# Nanobody mutations against an Acidihalobacter FeoA-like protein

The target is a ferrous iron transporter FeoA-like domain-containing protein from Acidihalobacter, possibly a single domain of it.

Target sequence: MSAGAARETRDSSGSSEGEFPLMLAVVGERVRVVACNGGEAMVKRLAAMGLGLGSELQLVQREGAAGAVVMQGASRMAIGLGLLHRIRVEKV

The binder is a nanobody (VHH) with this starting sequence: QVQLQESGGGLVQAGGSLRLSCAASGSRYPFSYGGWYRQAPGKQREFVAISAGDRTLYAGSVKGRFTISRDNAKNTVYLQMNSLEPEDTAVYYCNVEYRYREYWGQGTQVTVSA

The two are predicted to dock like this:
Amino acid sequence: MSAGAARETRDSSGSSEGEFPLMLAVVGERVRVVACNGGEAMVKRLAAMGLGLGSELQLVQREGAAGAVVMQGASRMAIGLGLLHRIRVEKV
Amino acid sequence: QVQLQESGGGLVQAGGSLRLSCAASGSRYPFSYGGWYRQAPGKQREFVAISAGDRTLYAGSVKGRFTISRDNAKNTVYLQMNSLEPEDTAVYYCNVEYRYREYWGQGTQVTVSA
């Protein structure tokens, strides 16, 4: 049977396989930053925040519509809703 | 150039349903994500729903009543809105990402009368 009752594979949905906005990470999920939308200015901003490409994060807490808190190593960081949907990640 | 056109808004009585559509033109490829936001008069724009691949997230106020879906062959994002309440009255905007760039529609009015 092709893919159980749901029959979907993630790679057939039109999204990059395994890549998704940080906004869609689940609490407790570990992810790695692989891209962002917003051009060179956003890349520089993320790097300055310690969230550059390759950074590994764990979603710790969701603040409803306001944003989320992530862990990077031993450090906690609050990330606003605007950045959450612009940062692209993959599951580690 | 990518352009988004929302449709499906209108006037509906409380308890009713509407289906919003957001169709892209000028794109050869499927969206990487699609989502919906809304803005009521005098209020800030608020998140409603977003979908990417198998993942979805809904605002608490609409969970269980609204369903986001996509048709990649038509480059279209949908929002099925059931059990509408007057508090759902707002302009609804679609938001999509294509090749790491985000795009916004012009909005479609939804008005729910008591």

The site on the target includes a nonpolar patch (F20, P21, M23, L24) bordered by E29 and R62, and a more polar region (E19, A35, N37, H85, R86, R88). Numbering is sequential along each chain and follows no antibody scheme.

Each candidate is built on, and compared with, the best design so far, called the reference. All structures and outcomes here are computed predictions, and none comes from a laboratory measurement.

## G53→P/L57→A/Y100→V

In the binder's CDR2, G53 has no steady contact and L57 rests against target M23 and R62. Y100, in CDR3, hydrogen-bonds to target E19 and lies against E19, A35 and R88. The predicted hold on the target is far looser.

No reliable pose emerges. Shrinking two contact residues and stiffening a loop with proline could each contribute.

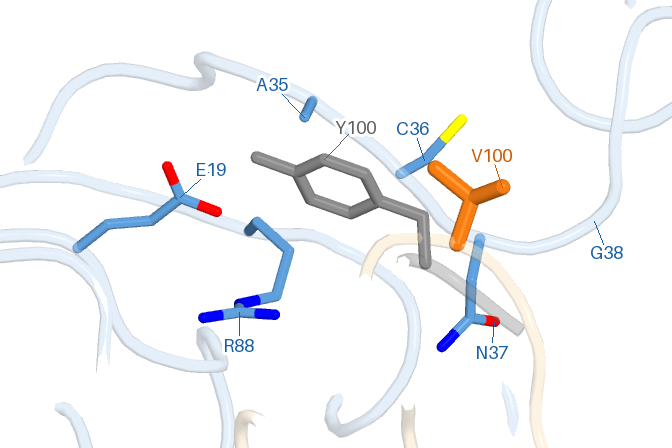
Y100→V laid onto the earlier pose near target E19, A35 and R88, with the old side chain gray, the new one orange and target residues blue. Here and below, any dashes link polar atoms that lie close in one sampled model; the discussion ignores those that don't recur across predictions.

## Y33→P/L57→G/Y100→F

Binder Y33, in CDR1, sits against target P21, while L57 covers target M23 and R62 and Y100 bonds to target E19. Against the reference, this candidate loses on predicted affinity.

Its placement is uncertain. Phenylalanine lacks tyrosine's hydrogen-bonding hydroxyl, but the side chains lost at 33 and 57 may matter as much.

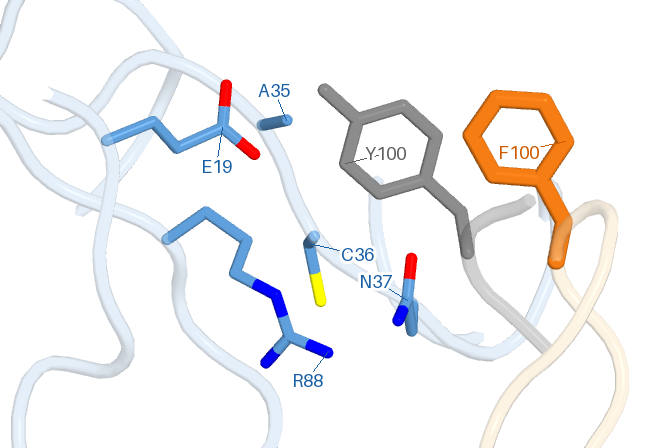
Y100→F beside target E19, A35 and R88.

## D54→I/E97→I/Y100→N

Binder D54, in CDR2, has no steady partner. In CDR3, E97 hydrogen-bonds to target N37 and forms a salt bridge with target R88, which Y100 also touches. The candidate behaves as a compromised binder in the prediction.

The new contacts cannot be assigned, though isoleucine cannot form a salt bridge and asparagine offers less surface than tyrosine.

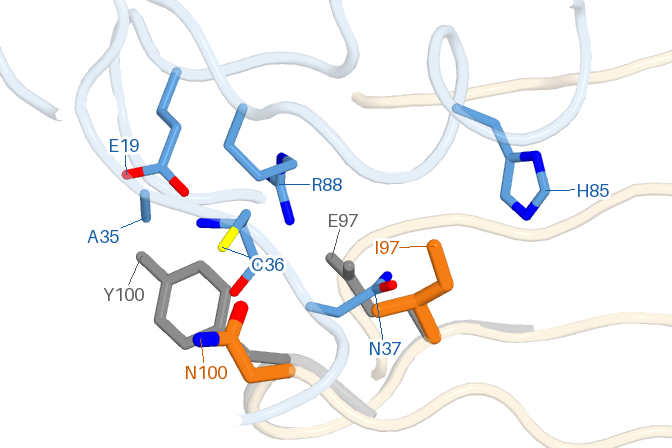
Y100→N and E97→I laid onto the earlier pose near target E19, N37 and R88.

## P30→L/Y33→F/S51→G

In CDR1, P30 makes no lasting contact and Y33 meets target P21. S51, in CDR2, grazes target L24. The mutations appear roughly inconsequential for modelled binding and are not kept.

Binder F33 still meets target P21, while L30 and G51 only brush target G14 and L24, respectively. The hydroxyl at 33 seems dispensable here.

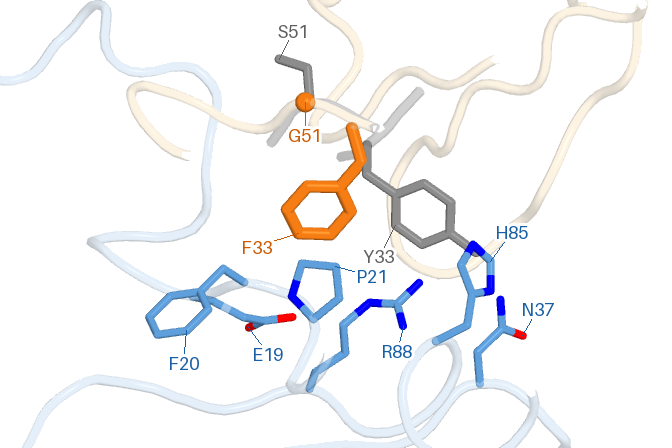
Y33→F and S51→G with target F20, P21 and H85.

## P30→G/D54→G/Y100→F

Of these binder residues, only Y100 steadily engages the target, at E19, A35 and R88. Predicted binding worsens sharply.

There is no dependable pose to explain it. The missing hydroxyl is again a suspect, but two new glycines could also make the loops costlier to order.

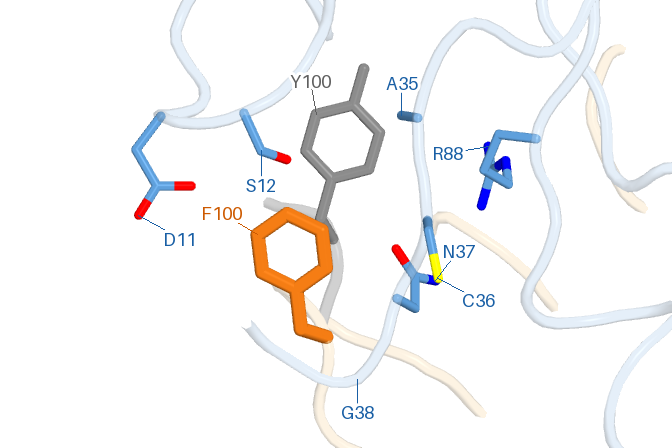
Y100→F with target A35, N37 and R88.

## G53→K/D54→N/R55→K

In CDR2, G53 and D54 lack steady contacts. R55 lies against target F20 and L24, hydrogen-bonds to the L24 backbone and pairs with target E29. The expected hold on the target is much looser.

The binder finds no clear orientation. Lysine keeps arginine's charge but may be unable to bridge the same partners, and the other two mutations make the loop more positive.

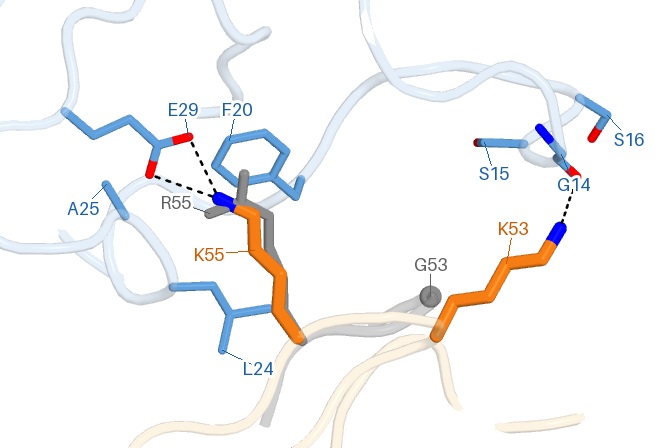
R55→K and G53→K near target F20, L24 and E29.

## Y33→W/S51→A/Y98→I

Binder Y33 contacts target P21, S51 skims target L24, and Y98 in CDR3 has no steady partner. Against the reference, this candidate wins on predicted affinity, and all three mutations are carried forward.

Binder W33 keeps target P21 and reaches target H85, packing against it and hydrogen-bonding to its backbone. Binder A51 and I98 add no contacts, and Y100 stops packing against target E19. The indole's reach and NH donor plausibly explain the gain, though that mutation is not tested alone.

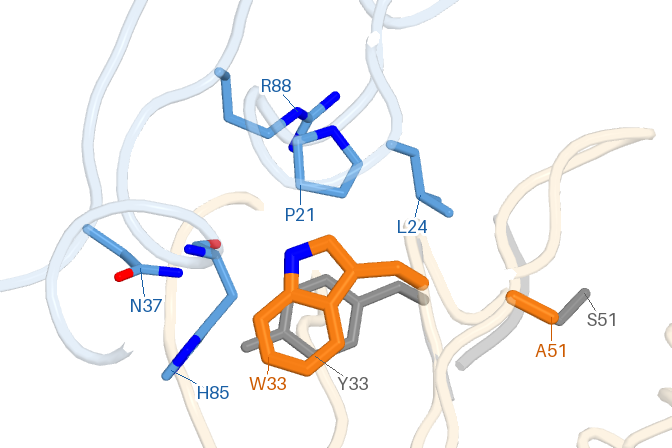
Y33→W and S51→A with target P21, L24 and H85.

## F31→I/W33→V/E97→D

In CDR1, F31 has no steady contact and W33 spans target P21 and H85. Binder E97 engages target N37 and R88. The candidate behaves as a greatly improved binder in the prediction and becomes the reference.

Binder V33 touches only target P21, and I31 gains no partner. Binder D97 keeps the bonds to target N37 and R88 while adding packing and a hydrogen bond with H85. Binder I50 also reaches H85, and Y100 again packs against target E19. Smaller side chains at 33 and 97 may together let the binder settle closer around H85.

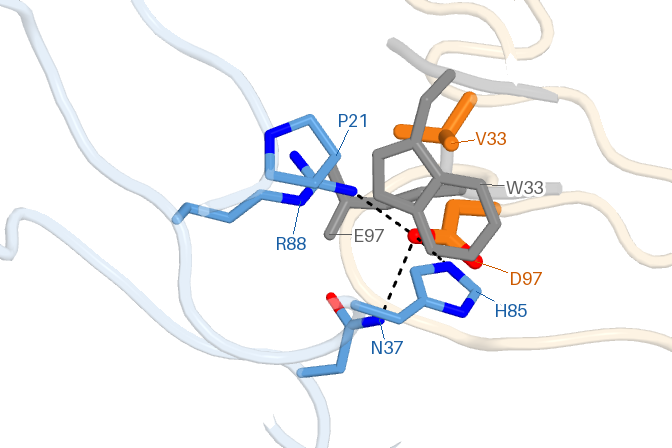
E97→D and W33→V among target P21, N37, H85 and R88.

## V33→W/D54→R/D97→E

Binder V33 touches target P21, D54 has no steady partner, and D97 engages target N37, H85 and R88. The mutations appear highly detrimental to computed binding.

Binder W33 regains target H85, and binder Y37 and E102 hydrogen-bond to it. However, position 97 loses that histidine, and binder I50 and E102 stop packing against it. Binder Y100 also loses its packing with target E19. Since R54 makes no steady contact, the two reversions are the likelier cause.

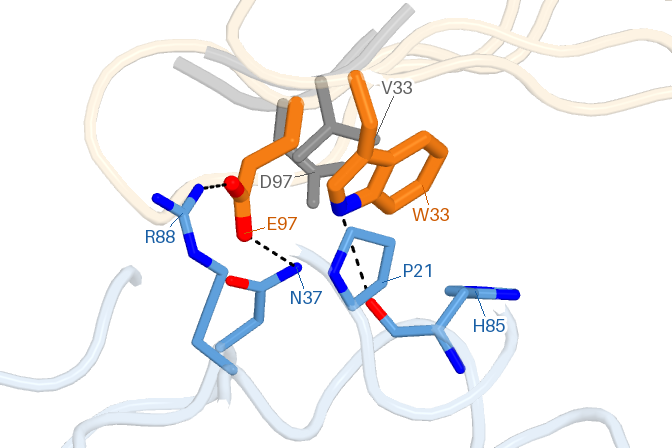
V33→W and D97→E with target P21, N37, H85 and R88.

## D54→N/L57→I/Y100→S

Binder D54 has no regular contact, L57 meets target M23 and R62, and Y100 covers target E19, A35 and R88. Modelled binding worsens greatly.

Binder I57 touches target L24 instead, and S100 only grazes target E19 and N37. Binder D97 and E102 both lose contact with target H85. Removing the ring and changing the branching at 57 may unsettle the wider interface.

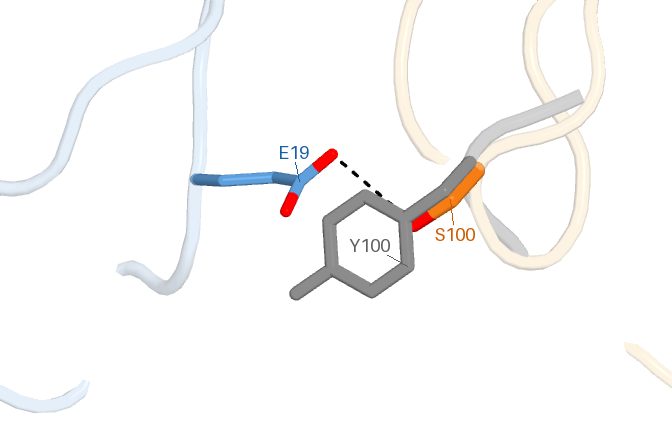
Y100→S near target E19, with the old binder laid onto the new pose.

## D54→S/T56→F/Y100→L

In CDR2, D54 is unpartnered and T56 brushes target L24. Binder Y100 bonds to target E19 and lies on A35 and R88. The predicted hold on the target is looser.

Binder L100 packs against target A35, N37 and R88 but loses E19, while S54 and F56 make only glancing contacts. Binder R55 gains a salt bridge to target E17, and E102 stops packing against target H85. Nonpolar bulk at 100 seems to replace only part of what tyrosine does.

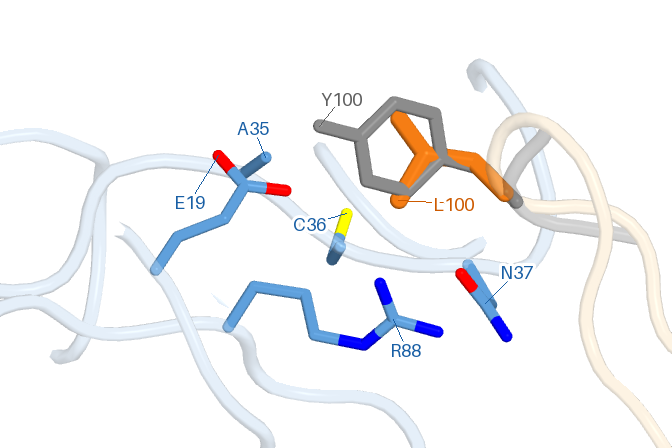
Y100→L beside target E19, A35, N37 and R88.

## R55→Y/L57→Y/D97→N

Binder R55 engages target F20, L24 and E29, L57 meets target M23 and R62, and D97 links target N37, H85 and R88. Against the reference, this candidate loses heavily on predicted affinity.

No trustworthy pose results. Two charges that formed salt bridges are removed at once, and the new rings may fit poorly against the nonpolar patch.

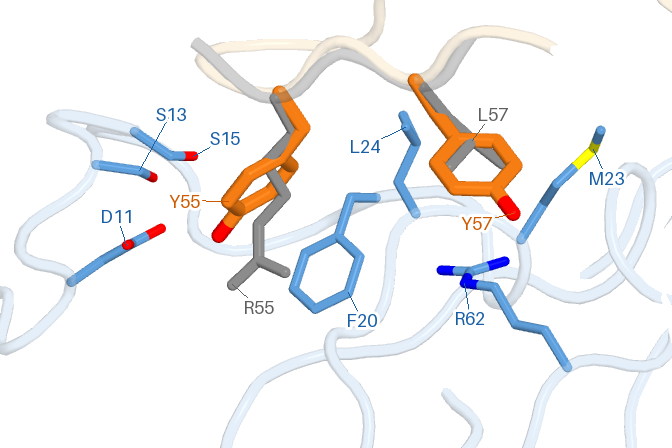
R55→Y and L57→Y laid onto the earlier pose near target F20, M23, L24 and R62.

## V33→Y/D54→G/E102→D

Binder V33 rests on target P21, and D54 has no steady contact. E102, in CDR3, lies against target H85 and pairs with R86. The candidate is predicted to behave as a severely compromised binder.

Binder Y33 adds contacts with target N37, H85 and R88, but binder I50 and D97 lose H85. Binder D102 hydrogen-bonds to target N37 and H85 and gives up the R86 salt bridge. The ring may displace better contacts, and the shorter acid may fall short of R86.

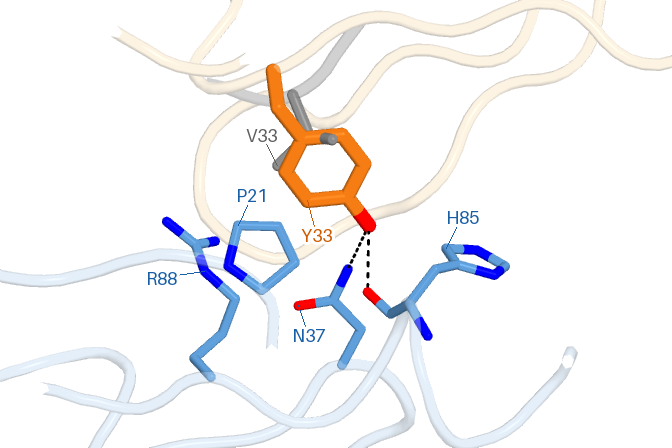
V33→Y with target P21, N37, H85 and R88.

## R28→I/V33→W/D97→E

In CDR1, R28 has no lasting contact and V33 touches target P21. Binder D97 bonds to target N37, H85 and R88. The mutations appear strongly detrimental to predicted binding.

Binder W33 again engages target H85, and E102 hydrogen-bonds to it, while positions 50 and 97 lose it. Binder Y100 trades packing with target E19 for R10, and I28 finds no partner. This double reversion has now fared badly with two different third mutations, which implicates the 33/97 pair without separating its members.

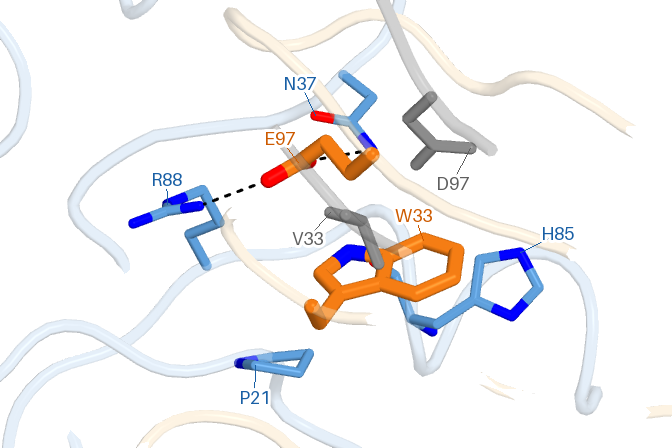
D97→E and V33→W beside target P21, N37, H85 and R88.

## D54→Q/L57→E/Y100→I

Binder D54 lacks a steady partner, L57 lies against target M23 and R62, and Y100 contacts target E19, A35 and R88. Computed binding worsens by a wide margin.

The pose shifts. Binder E57 and R55 gain salt bridges to target R62 and E17, respectively, but E57 leaves target M23, I100 has no steady contact, and D97 and E102 lose target H85. The new charge pairs apparently cannot make up for these losses.

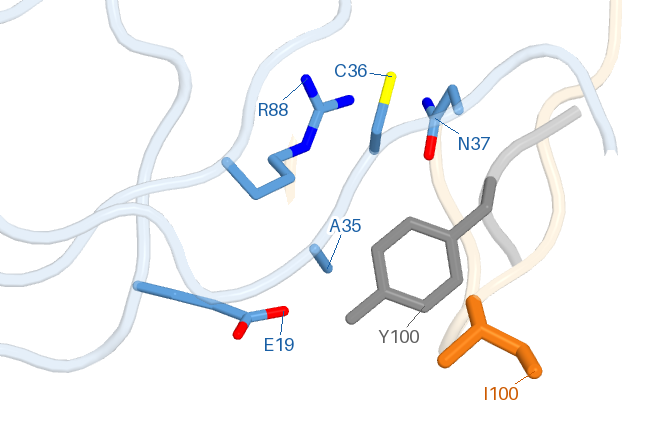
Y100→I with target E19, A35 and R88.

## D54→N/N95→Y/D97→N

Binder D54 makes no steady contact. In CDR3, N95 skims target H85, and D97 engages target N37, H85 and R88. The modelled hold on the target is far looser.

Binder Y95 packs against and hydrogen-bonds to target H85, which binder positions 50, 97 and 102 all lose. Binder N97 hydrogen-bonds to target N37 and R88 without a salt bridge. Lost charge, crowding by the ring, or both could be responsible.

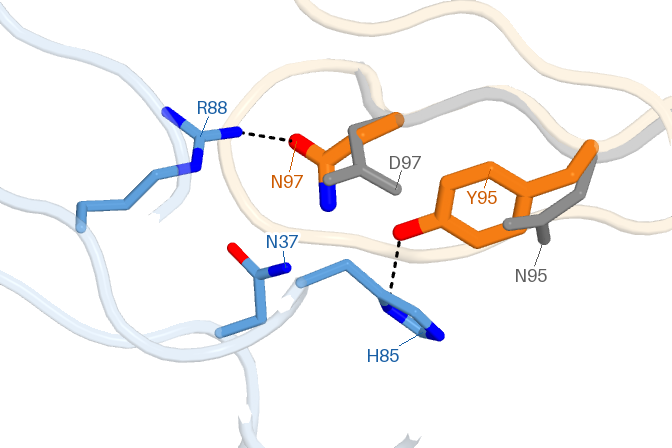
D97→N and N95→Y near target N37, H85 and R88, with the old binder laid onto the new pose.

## F31→I/Y33→V/S51→A/E97→D/Y98→I

The best design overall carries these five mutations. It is predicted to bind far better than the starting nanobody, and its interface is modelled with confidence.

Final sequence: QVQLQESGGGLVQAGGSLRLSCAASGSRYPISVGGWYRQAPGKQREFVAIAAGDRTLYAGSVKGRFTISRDNAKNTVYLQMNSLEPEDTAVYYCNVDIRYREYWGQGTQVTVSA

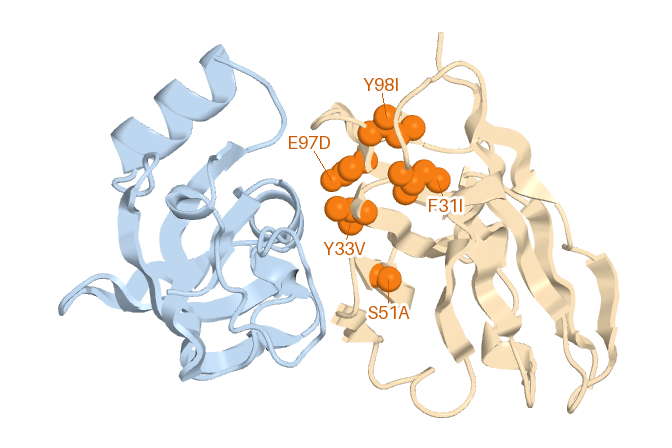
The final complex, with the target pale blue, the binder pale orange and the side chains that differ from the start as orange spheres.

## What this target wants from a binder

On the target's nonpolar patch, the predictions favor hydrophobic binder residues: V33 and A52 against P21, and F47, I50 and L57 around M23. Arginine at binder position 55 combines packing there with a backbone hydrogen bond and a salt bridge to target E29.

On the polar side, they favor a short acid at binder position 97 together with a small nonpolar residue at 33, a pairing in which D97 meets target N37, H85 and R88. Glutamate at 102 reaches target R86, and tyrosine at 100 supplies both a ring and a hydrogen bond to target E19. Every candidate that replaces binder R55, L57 or Y100 fares worse, though always alongside other mutations.

The predictions argue against removing the binder's salt-bridging charges and, once D97 is present, against large rings at 33 or 95. Such rings make their own contacts with target H85, but apparently at the expense of those made by binder I50 and D97.